# Editing a minibinder against ribonuclease VapC

Target, ribonuclease VapC: MTRPIIDASVALNWFLSSEHTPASLALLETEHIRAPDILTAEVRGVLRSLASTGDISTVVLSAMERRLGLLAIETLPSDPHLKEAYRLAQILSEPIYSCIYLALAMATDAPLVTSDRRFYSAVRRVGATGGQVRFVGEEV

Starting binder: SSLEKLFKILLNPEDFLDVVLEVIDEKKERDGDDDDIDDDELDRLVDEFVDAWKDYYEKFAEENGLDEDELESKEDMKEEFKEKIYEER

In silico complex, binder last:
Amino acid sequence: MTRPIIDASVALNWFLSSEHTPASLALLETEHIRAPDILTAEVRGVLRSLASTGDISTVVLSAMERRLGLLAIETLPSDPHLKEAYRLAQILSEPIYSCIYLALAMATDAPLVTSDRRFYSAVRRVGATGGQVRFVGEEV
Amino acid sequence: SSLEKLFKILLNPEDFLDVVLEVIDEKKERDGDDDDIDDDELDRLVDEFVDAWKDYYEKFAEENGLDEDELESKEDMKEEFKEKIYEER
Repeated sequence: MTRPIIDASVALNWFLSSEHTPASLALLETEHIRAPDILTAEVRGVLRSLASTGDISTVVLSAMERRLGLLAIETLPSDPHLKEAYRLAQILSEPIYSCIYLALAMATDAPLVTSDRRFYSAVRRVGATGGQVRFVGEEV
Repeated sequence: SSLEKLFKILLNPEDFLDVVLEVIDEKKERDGDDDDIDDDELDRLVDEFVDAWKDYYEKFAEENGLDEDELESKEDMKEEFKEKIYEER
């Protein structure tokens, strides 16, 4: 088992239908997945934004938030990785919060699995980081 | 199919039952009222949850090619939720 790190894009596919939902659900069933402790806040922020615009009901939002809190996702502290995340953000020209996931994956020698094609491509273009990221459902 | 099984694990209607119970508990705490929710308000809340859940699940199933024929009827879900909520009160 590789114990992959996931980001919010993968977790959101569990609740918001996309072409990557089947692969994201399969990952949850077949892997011991991990994430930095900021994952829940990021996912809830997106879901609450959708509820505020009426894209999902507040009832559905409440169910999604409760299920997210009940999933067996191993969470790891983000704080130890903030300095490396800042450095990666500069190298990649990507947001610091996205780079926290990558920094954790590198520190734990685990793949980062994402469904964010733009971020995936940015990380793949840099030789030092390109081997660390996988796109959900795709072979490396 | 395995895919349908996965979706039912994450879109489990019992999670909605837990949400309904939590909404009822939060309303009691916020209002400072020890009185139980009246039957008409409970019925409305359950209808709202079940309608939202069925609309979401049916859309999700259609978009992902899942078999909608095996979905529990809205009326059966409403009756089941009301029965379980009364058991918890």

All structures and binding effects described here are computed, not measured.

## Mutant 1: I9Y/D15H

The starting binder, the first reference, has no reliable pose, so its Ile9 and Asp15 have no assignable contacts. Predicted binding after I9Y/D15H remains comparable. The mutant also lacks a dependable pose, and the reference stays.

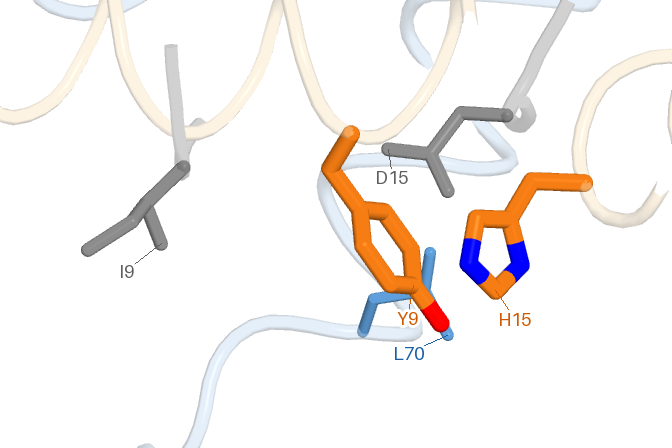
I9Y/D15H near target Leu70, with the old binder laid onto the new pose; old side chains are gray, new ones orange and target residues blue. The close-ups each come from a single predicted structure, whose polar contacts are dashed; a bond that most other predictions lack is treated as absent in the text.

## Mutant 2: F49P

Binder Phe49, in helix 3, likewise has no known partner. F49P seems to enhance predicted affinity, and the mutant becomes the reference. A pose emerges in which Pro49 rests against target Val59. Proline usually disrupts helices, and this contact alone does not explain the gain.

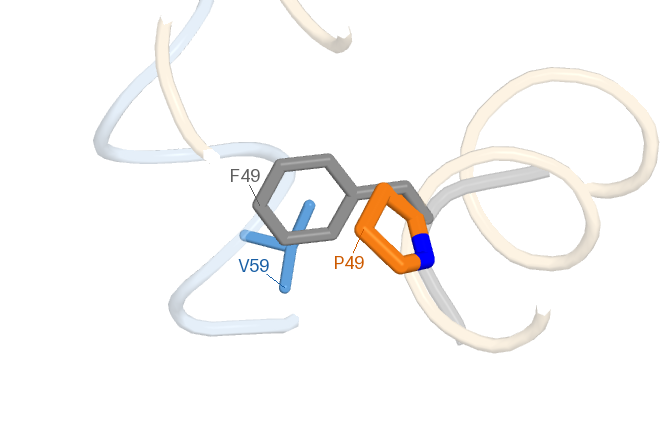
F49P beside target Val59.

## Mutant 3: D18V/V19A

In binder helix 2, Asp18 lies against target Arg66 and forms a salt bridge with it, while Val19 touches target Ser62. Introducing D18V/V19A sharply lowers predicted affinity. The pose becomes unreliable, and both edits are dropped. Valine cannot pair with a charge and alanine covers less surface, so either could be responsible.

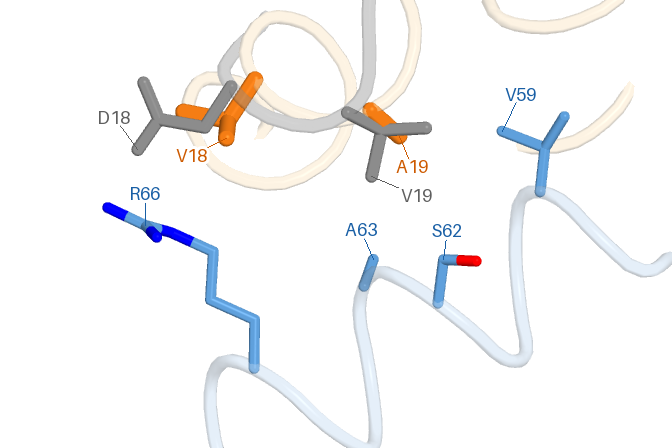
D18V/V19A with target Val59, Ser62, Ala63 and Arg66.

## Mutant 4: P49Y/N64Q

Two edits are made to helix 3, P49Y/N64Q, where Pro49 touches target Val59 and Asn64 hydrogen-bonds to target Ser17. The computed outcome is an improvement, and both are carried forward. Tyr49 keeps the Val59 contact. Gln64 retains the Ser17 bond, adds one to the backbone of target Ser18 and meets target Thr21. Glutamine's longer reach may help, as may removing a helical proline.

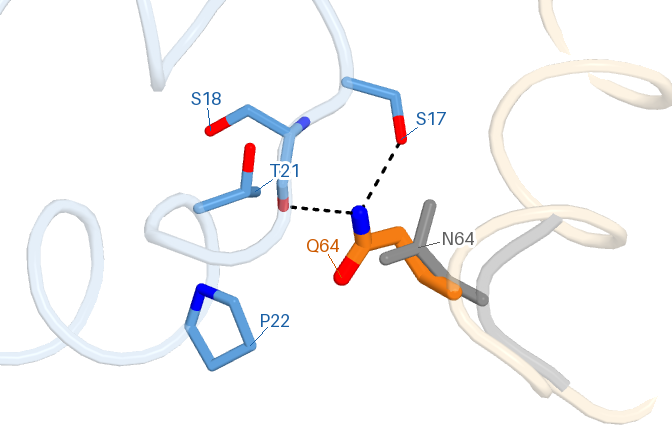
N64Q with target Ser17, Ser18, Thr21 and Pro22.

## Mutant 5: Y56L

Binder Tyr56, in helix 3, hydrogen-bonds to the backbone of target Phe15 and lies against target Val60 and Met64. Under Y56L, predicted affinity moves downward, so tyrosine stays. Leu56 keeps only Met64, although binder Glu48 picks up target Val59. The site probably benefits from both the ring's reach and its hydroxyl, which leucine lacks.

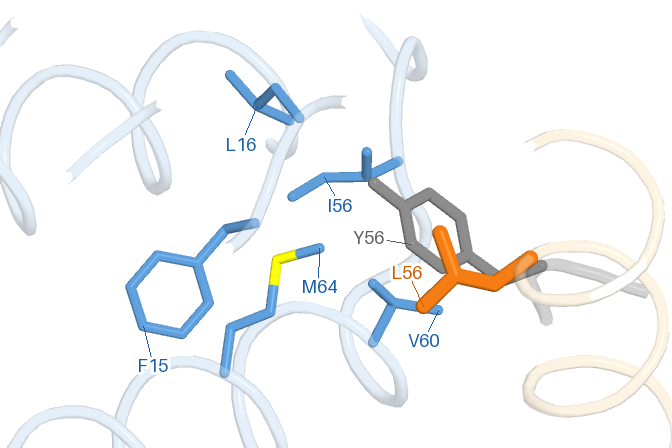
Y56L with target Phe15, Leu16, Ile56, Val60 and Met64.

## Mutant 6: S2N/L10I

In helix 1, Ser2 hydrogen-bonds to target Glu29, and Leu10 nestles among target Trp14, Leu25, Leu28, Arg67 and Leu71. Modelled binding after S2N/L10I remains comparable, and the reference stands. Asn2 has no stable partner. Ile10 trades Leu28 and Arg67 for target Phe15, and binder Val19 gains target Ala63. These changes may be individually minor or may cancel.

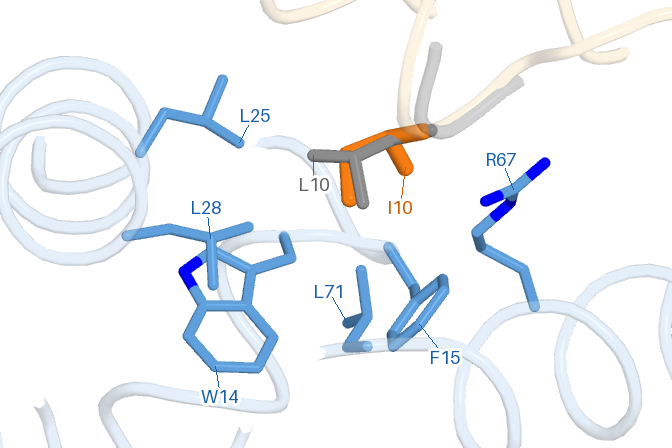
L10I with target Trp14, Phe15, Leu25, Leu28, Arg67 and Leu71.

## Mutant 7: L10I/L11F

Binder Leu10 occupies the same largely hydrophobic patch, while Leu11, in the following loop, has no lasting target contact. L10I/L11F seems to enhance computed affinity, giving a new reference. Ile10 sits as in mutant 6, and Phe11 grazes target Trp14, Phe15 and Met64.

Elsewhere, binder Val19 and Trp53 gain target Ala63, and binder Tyr56 gains target Ile56. Binder Phe16 loses target Val60 and Ala63, and binder Ala52 eases away from target Val59. Phe11 may help reseat the helices, but neither edit is tested alone.

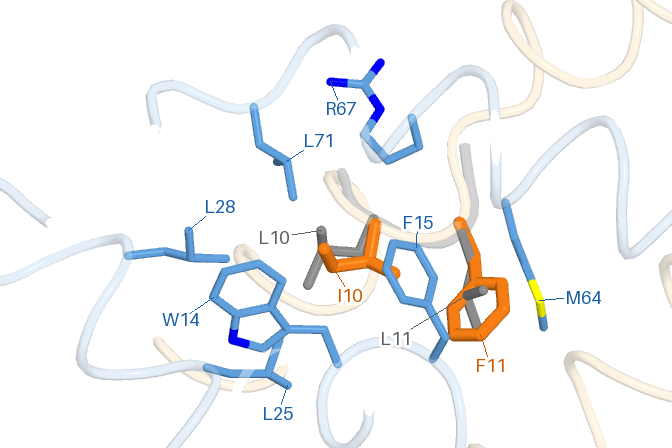
L10I/L11F with target Trp14, Phe15, Leu25, Met64 and Leu71.

## Mutant 8: E22Q/Y56N

Binder Glu22, in helix 2, forms a salt bridge with target Arg66. Binder Tyr56 bonds to the target's Phe15 backbone and touches its Ile56, Val60 and Met64. Introducing E22Q/Y56N greatly lowers predicted affinity, and neither edit is kept.

Gln22 only skims Arg66, Asn56 only brushes target Phe15, Ser17 and Met64, and binder Trp53 loses target Ala63. Losing the charge pair and the aromatic anchor could both matter.

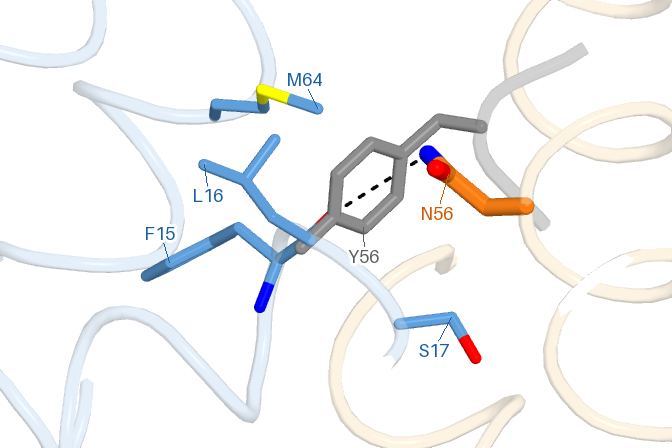
Y56N with target Phe15, Leu16, Ser17 and Met64, the old binder laid onto the new pose.

## Mutant 9: I10M

The next edit is I10M, at a binder residue touching target Trp14, Phe15, Leu25 and Leu71. The predicted outcome is essentially no change, and Ile10 stays. Met10 exchanges Leu25 for target Arg67, while binder Asp15 stops packing against that arginine. The patch appears to accept several medium-sized hydrophobic side chains.

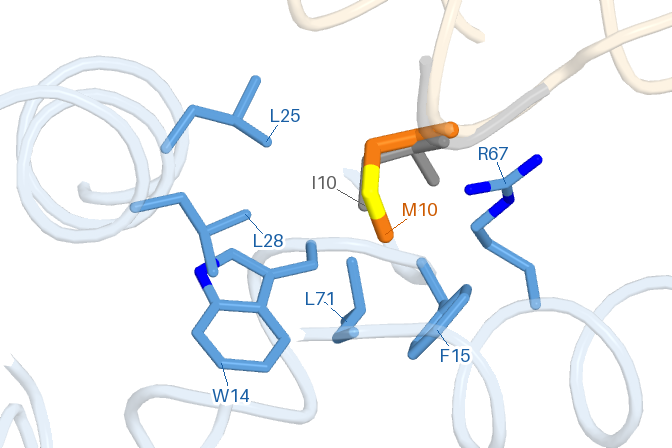
I10M with target Trp14, Phe15, Leu25, Arg67 and Leu71.

## Mutant 10: K27R

Binder Lys27, in helix 2, makes no persistent target contact. Under K27R, computed affinity hardly moves, and the reference is unchanged. Arg27 finds no partner either, as might be expected for a charge-preserving swap outside the interface.

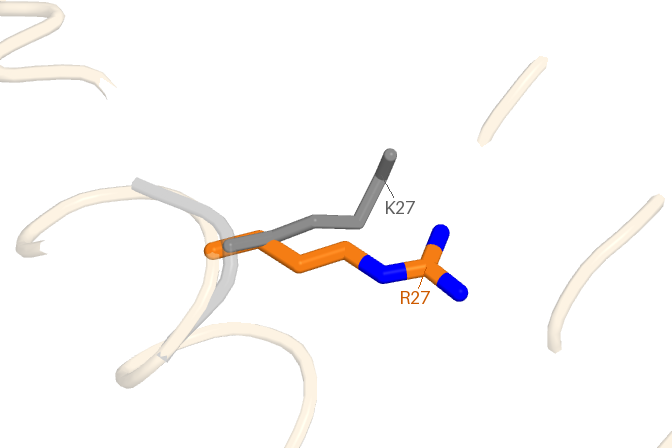
K27R, with no target residue close enough to be drawn.

## Mutant 11: K5R/E72I

Neither binder Lys5, in helix 1, nor Glu72, in a loop, engages the target steadily. Predicted binding after K5R/E72I improves, and the mutant becomes the reference. Arg5 forms a salt bridge with target Glu29, while Ile72 remains out of contact. Binder Val19 gains target Arg66, and packing is lost between binder Asp15 and target Arg67 and between binder Trp53 and target Ala63.

Arginine's long, forked side chain suits a carboxylate, making the bridge a plausible cause, though Ile72 could contribute indirectly.

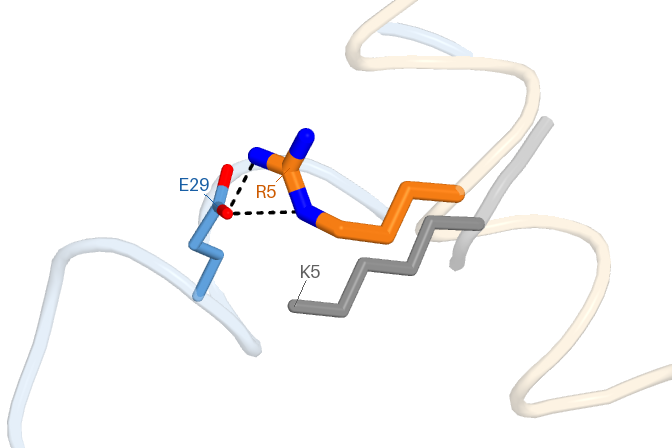
K5R beside target Glu29.

## Mutant 12: D18H/L42I

Binder Asp18 packs and pairs with target Arg66, whereas Leu42, in helix 3, has no regular target partner. D18H/L42I seems to leave predicted affinity intact and is not adopted. His18 hydrogen-bonds to Arg66 and lies against it, and Ile42 stays unengaged. Binder Glu22 loses its bridge to Arg66, but binder Asp15 forms one. This arginine may need an acidic partner without requiring a particular one.

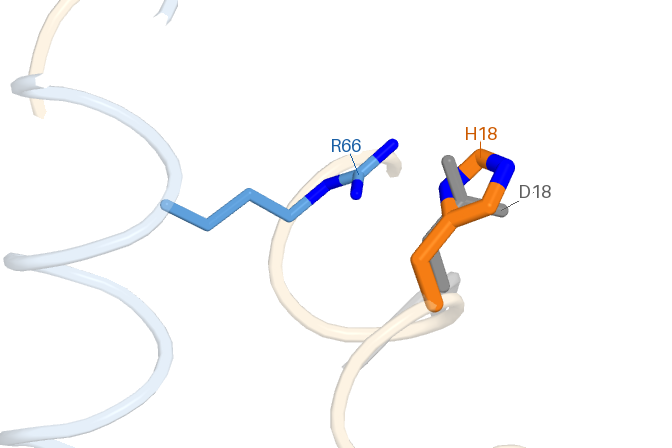
D18H beside target Arg66.

## Mutant 13: I9E/A52Q

Binder Ile9 hydrogen-bonds through its backbone to target Arg67, and Ala52, in helix 3, lightly touches target Ser57, Val59 and Val60. Introducing I9E/A52Q keeps modelled affinity about level, so the reference holds. Glu9 preserves the backbone bond, which needs no specific side chain. Gln52 hydrogen-bonds to Ser57 and contacts it and Val59, while binder Val19 loses target Arg66. The added contacts bring no evident net benefit.

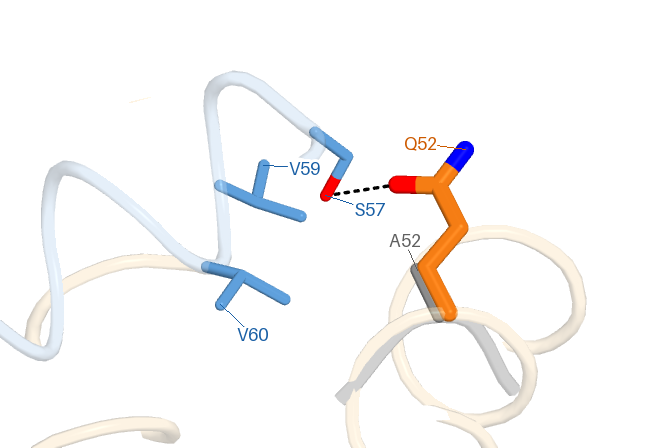
A52Q with target Ser57, Val59 and Val60.

## Mutant 14: L6M

The edit L6M alters a helix 1 residue that rests on target Leu25 and Glu29. The computed outcome is no appreciable change, and Leu6 stays. Met6 keeps both contacts and adds target Leu28, while binder Val19 loses target Arg66. Either hydrophobic side chain seems to cover this surface adequately.

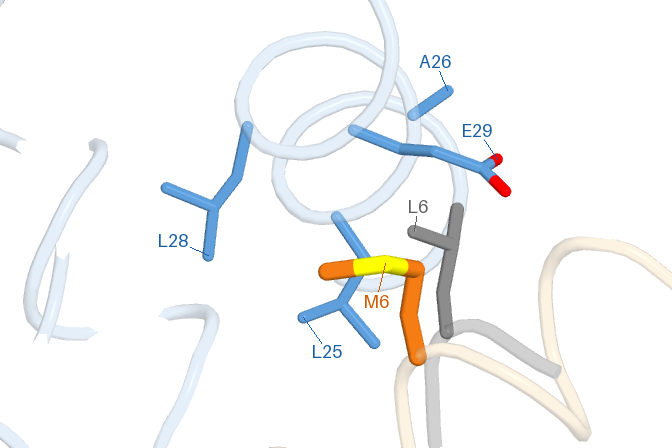
L6M with target Leu25, Ala26, Leu28 and Glu29.

## Mutant 15: D15K/A52Y

Binder Asp15, in helix 2, forms a salt bridge with target Arg67, and Ala52 skims target Ser57, Val59 and Val60. Under D15K/A52Y, predicted affinity moves steeply downward, and the edits are discarded.

The pose shifts. Lys15 lies against target Arg66, and Tyr52 bonds to the target's Phe15 backbone and touches its Ile56, Val60 and Met64, the partners of binder Tyr56 in the reference. Binder Ser2, Leu3 and Tyr49 lose target Glu29, Pro22 and Val59, respectively. Binder Ile10 gains Arg67, and binder Val23 and Leu45 gain Val59. Repulsion from the arginines, competition between the tyrosines, or both may explain the decline.

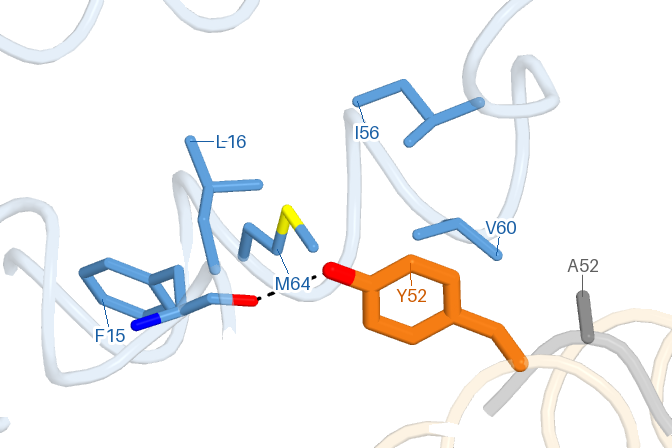
A52Y with target Phe15, Leu16, Ile56, Val60 and Met64, the old binder laid onto the new pose.

## Mutant 16: F16M/Y56M

Binder Phe16, in helix 2, touches target Val59, and Tyr56 holds its site between target Phe15, Ile56, Val60 and Met64. Predicted binding after F16M/Y56M deteriorates severely, and the reference stays.

Met16 has no stable contact, and Met56 keeps only Val60. Binder Phe60 loses target Trp14 and Phe15, and binder Ser2 loses target Glu29. New contacts from binder Ile9, Phe11 and Glu48 to target Glu29, Met64 and Val59, respectively, do not compensate. Flexible methionines probably replace these rings poorly, though their separate effects are unknown.

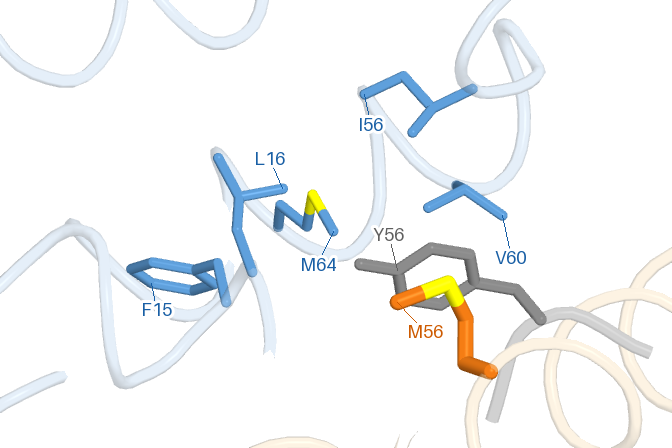
Y56M with target Phe15, Leu16, Ile56, Val60 and Met64.

## The resulting design

The best design is mutant 11, which carries K5R/L10I/L11F/F49Y/N64Q/E72I relative to the start. It has a confidently modelled interface and far better predicted binding.

Final binder: SSLERLFKIIFNPEDFLDVVLEVIDEKKERDGDDDDIDDDELDRLVDEYVDAWKDYYEKFAEEQGLDEDELISKEDMKEEFKEKIYEER

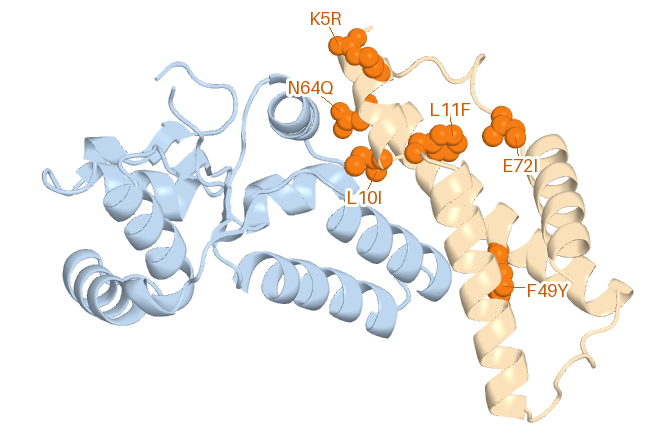
The final complex, with the target pale blue, the binder pale orange and side chains that differ from the start as orange spheres.

## What this target wants

The predictions favor aromatic residues on binder helix 3. Tyr56 has the clearest support, combining hydrophobic packing with a bond to the target's Phe15 backbone. Binder Tyr49 covers target Val59, as does Phe16 from helix 2. Binder Phe60, never edited, spans target Trp14 through Ser17 and Thr21. Beside it, polar Glu63 and Gln64 hydrogen-bond to target Ser17, with Gln64 also reaching the Ser18 backbone.

On helix 1, the predictions favor medium-sized hydrophobic residues at positions 3, 6 and 10 against target Leu25 and its neighbors, with Ser2 and Arg5 addressing target Glu29. On helix 2, they favor acids at positions 15, 18 and 22 facing target Arg66 and Arg67, with some rearrangement tolerated, and Val19 against target Ser62 and Ala63.

The predictions argue against replacing binder Tyr56 with a nonaromatic residue. On weaker evidence from paired edits, they also disfavor a positive charge at binder position 15, a bulky ring at 52, loss of the ring at 16, and removing charge or bulk around 18, 19 and 22.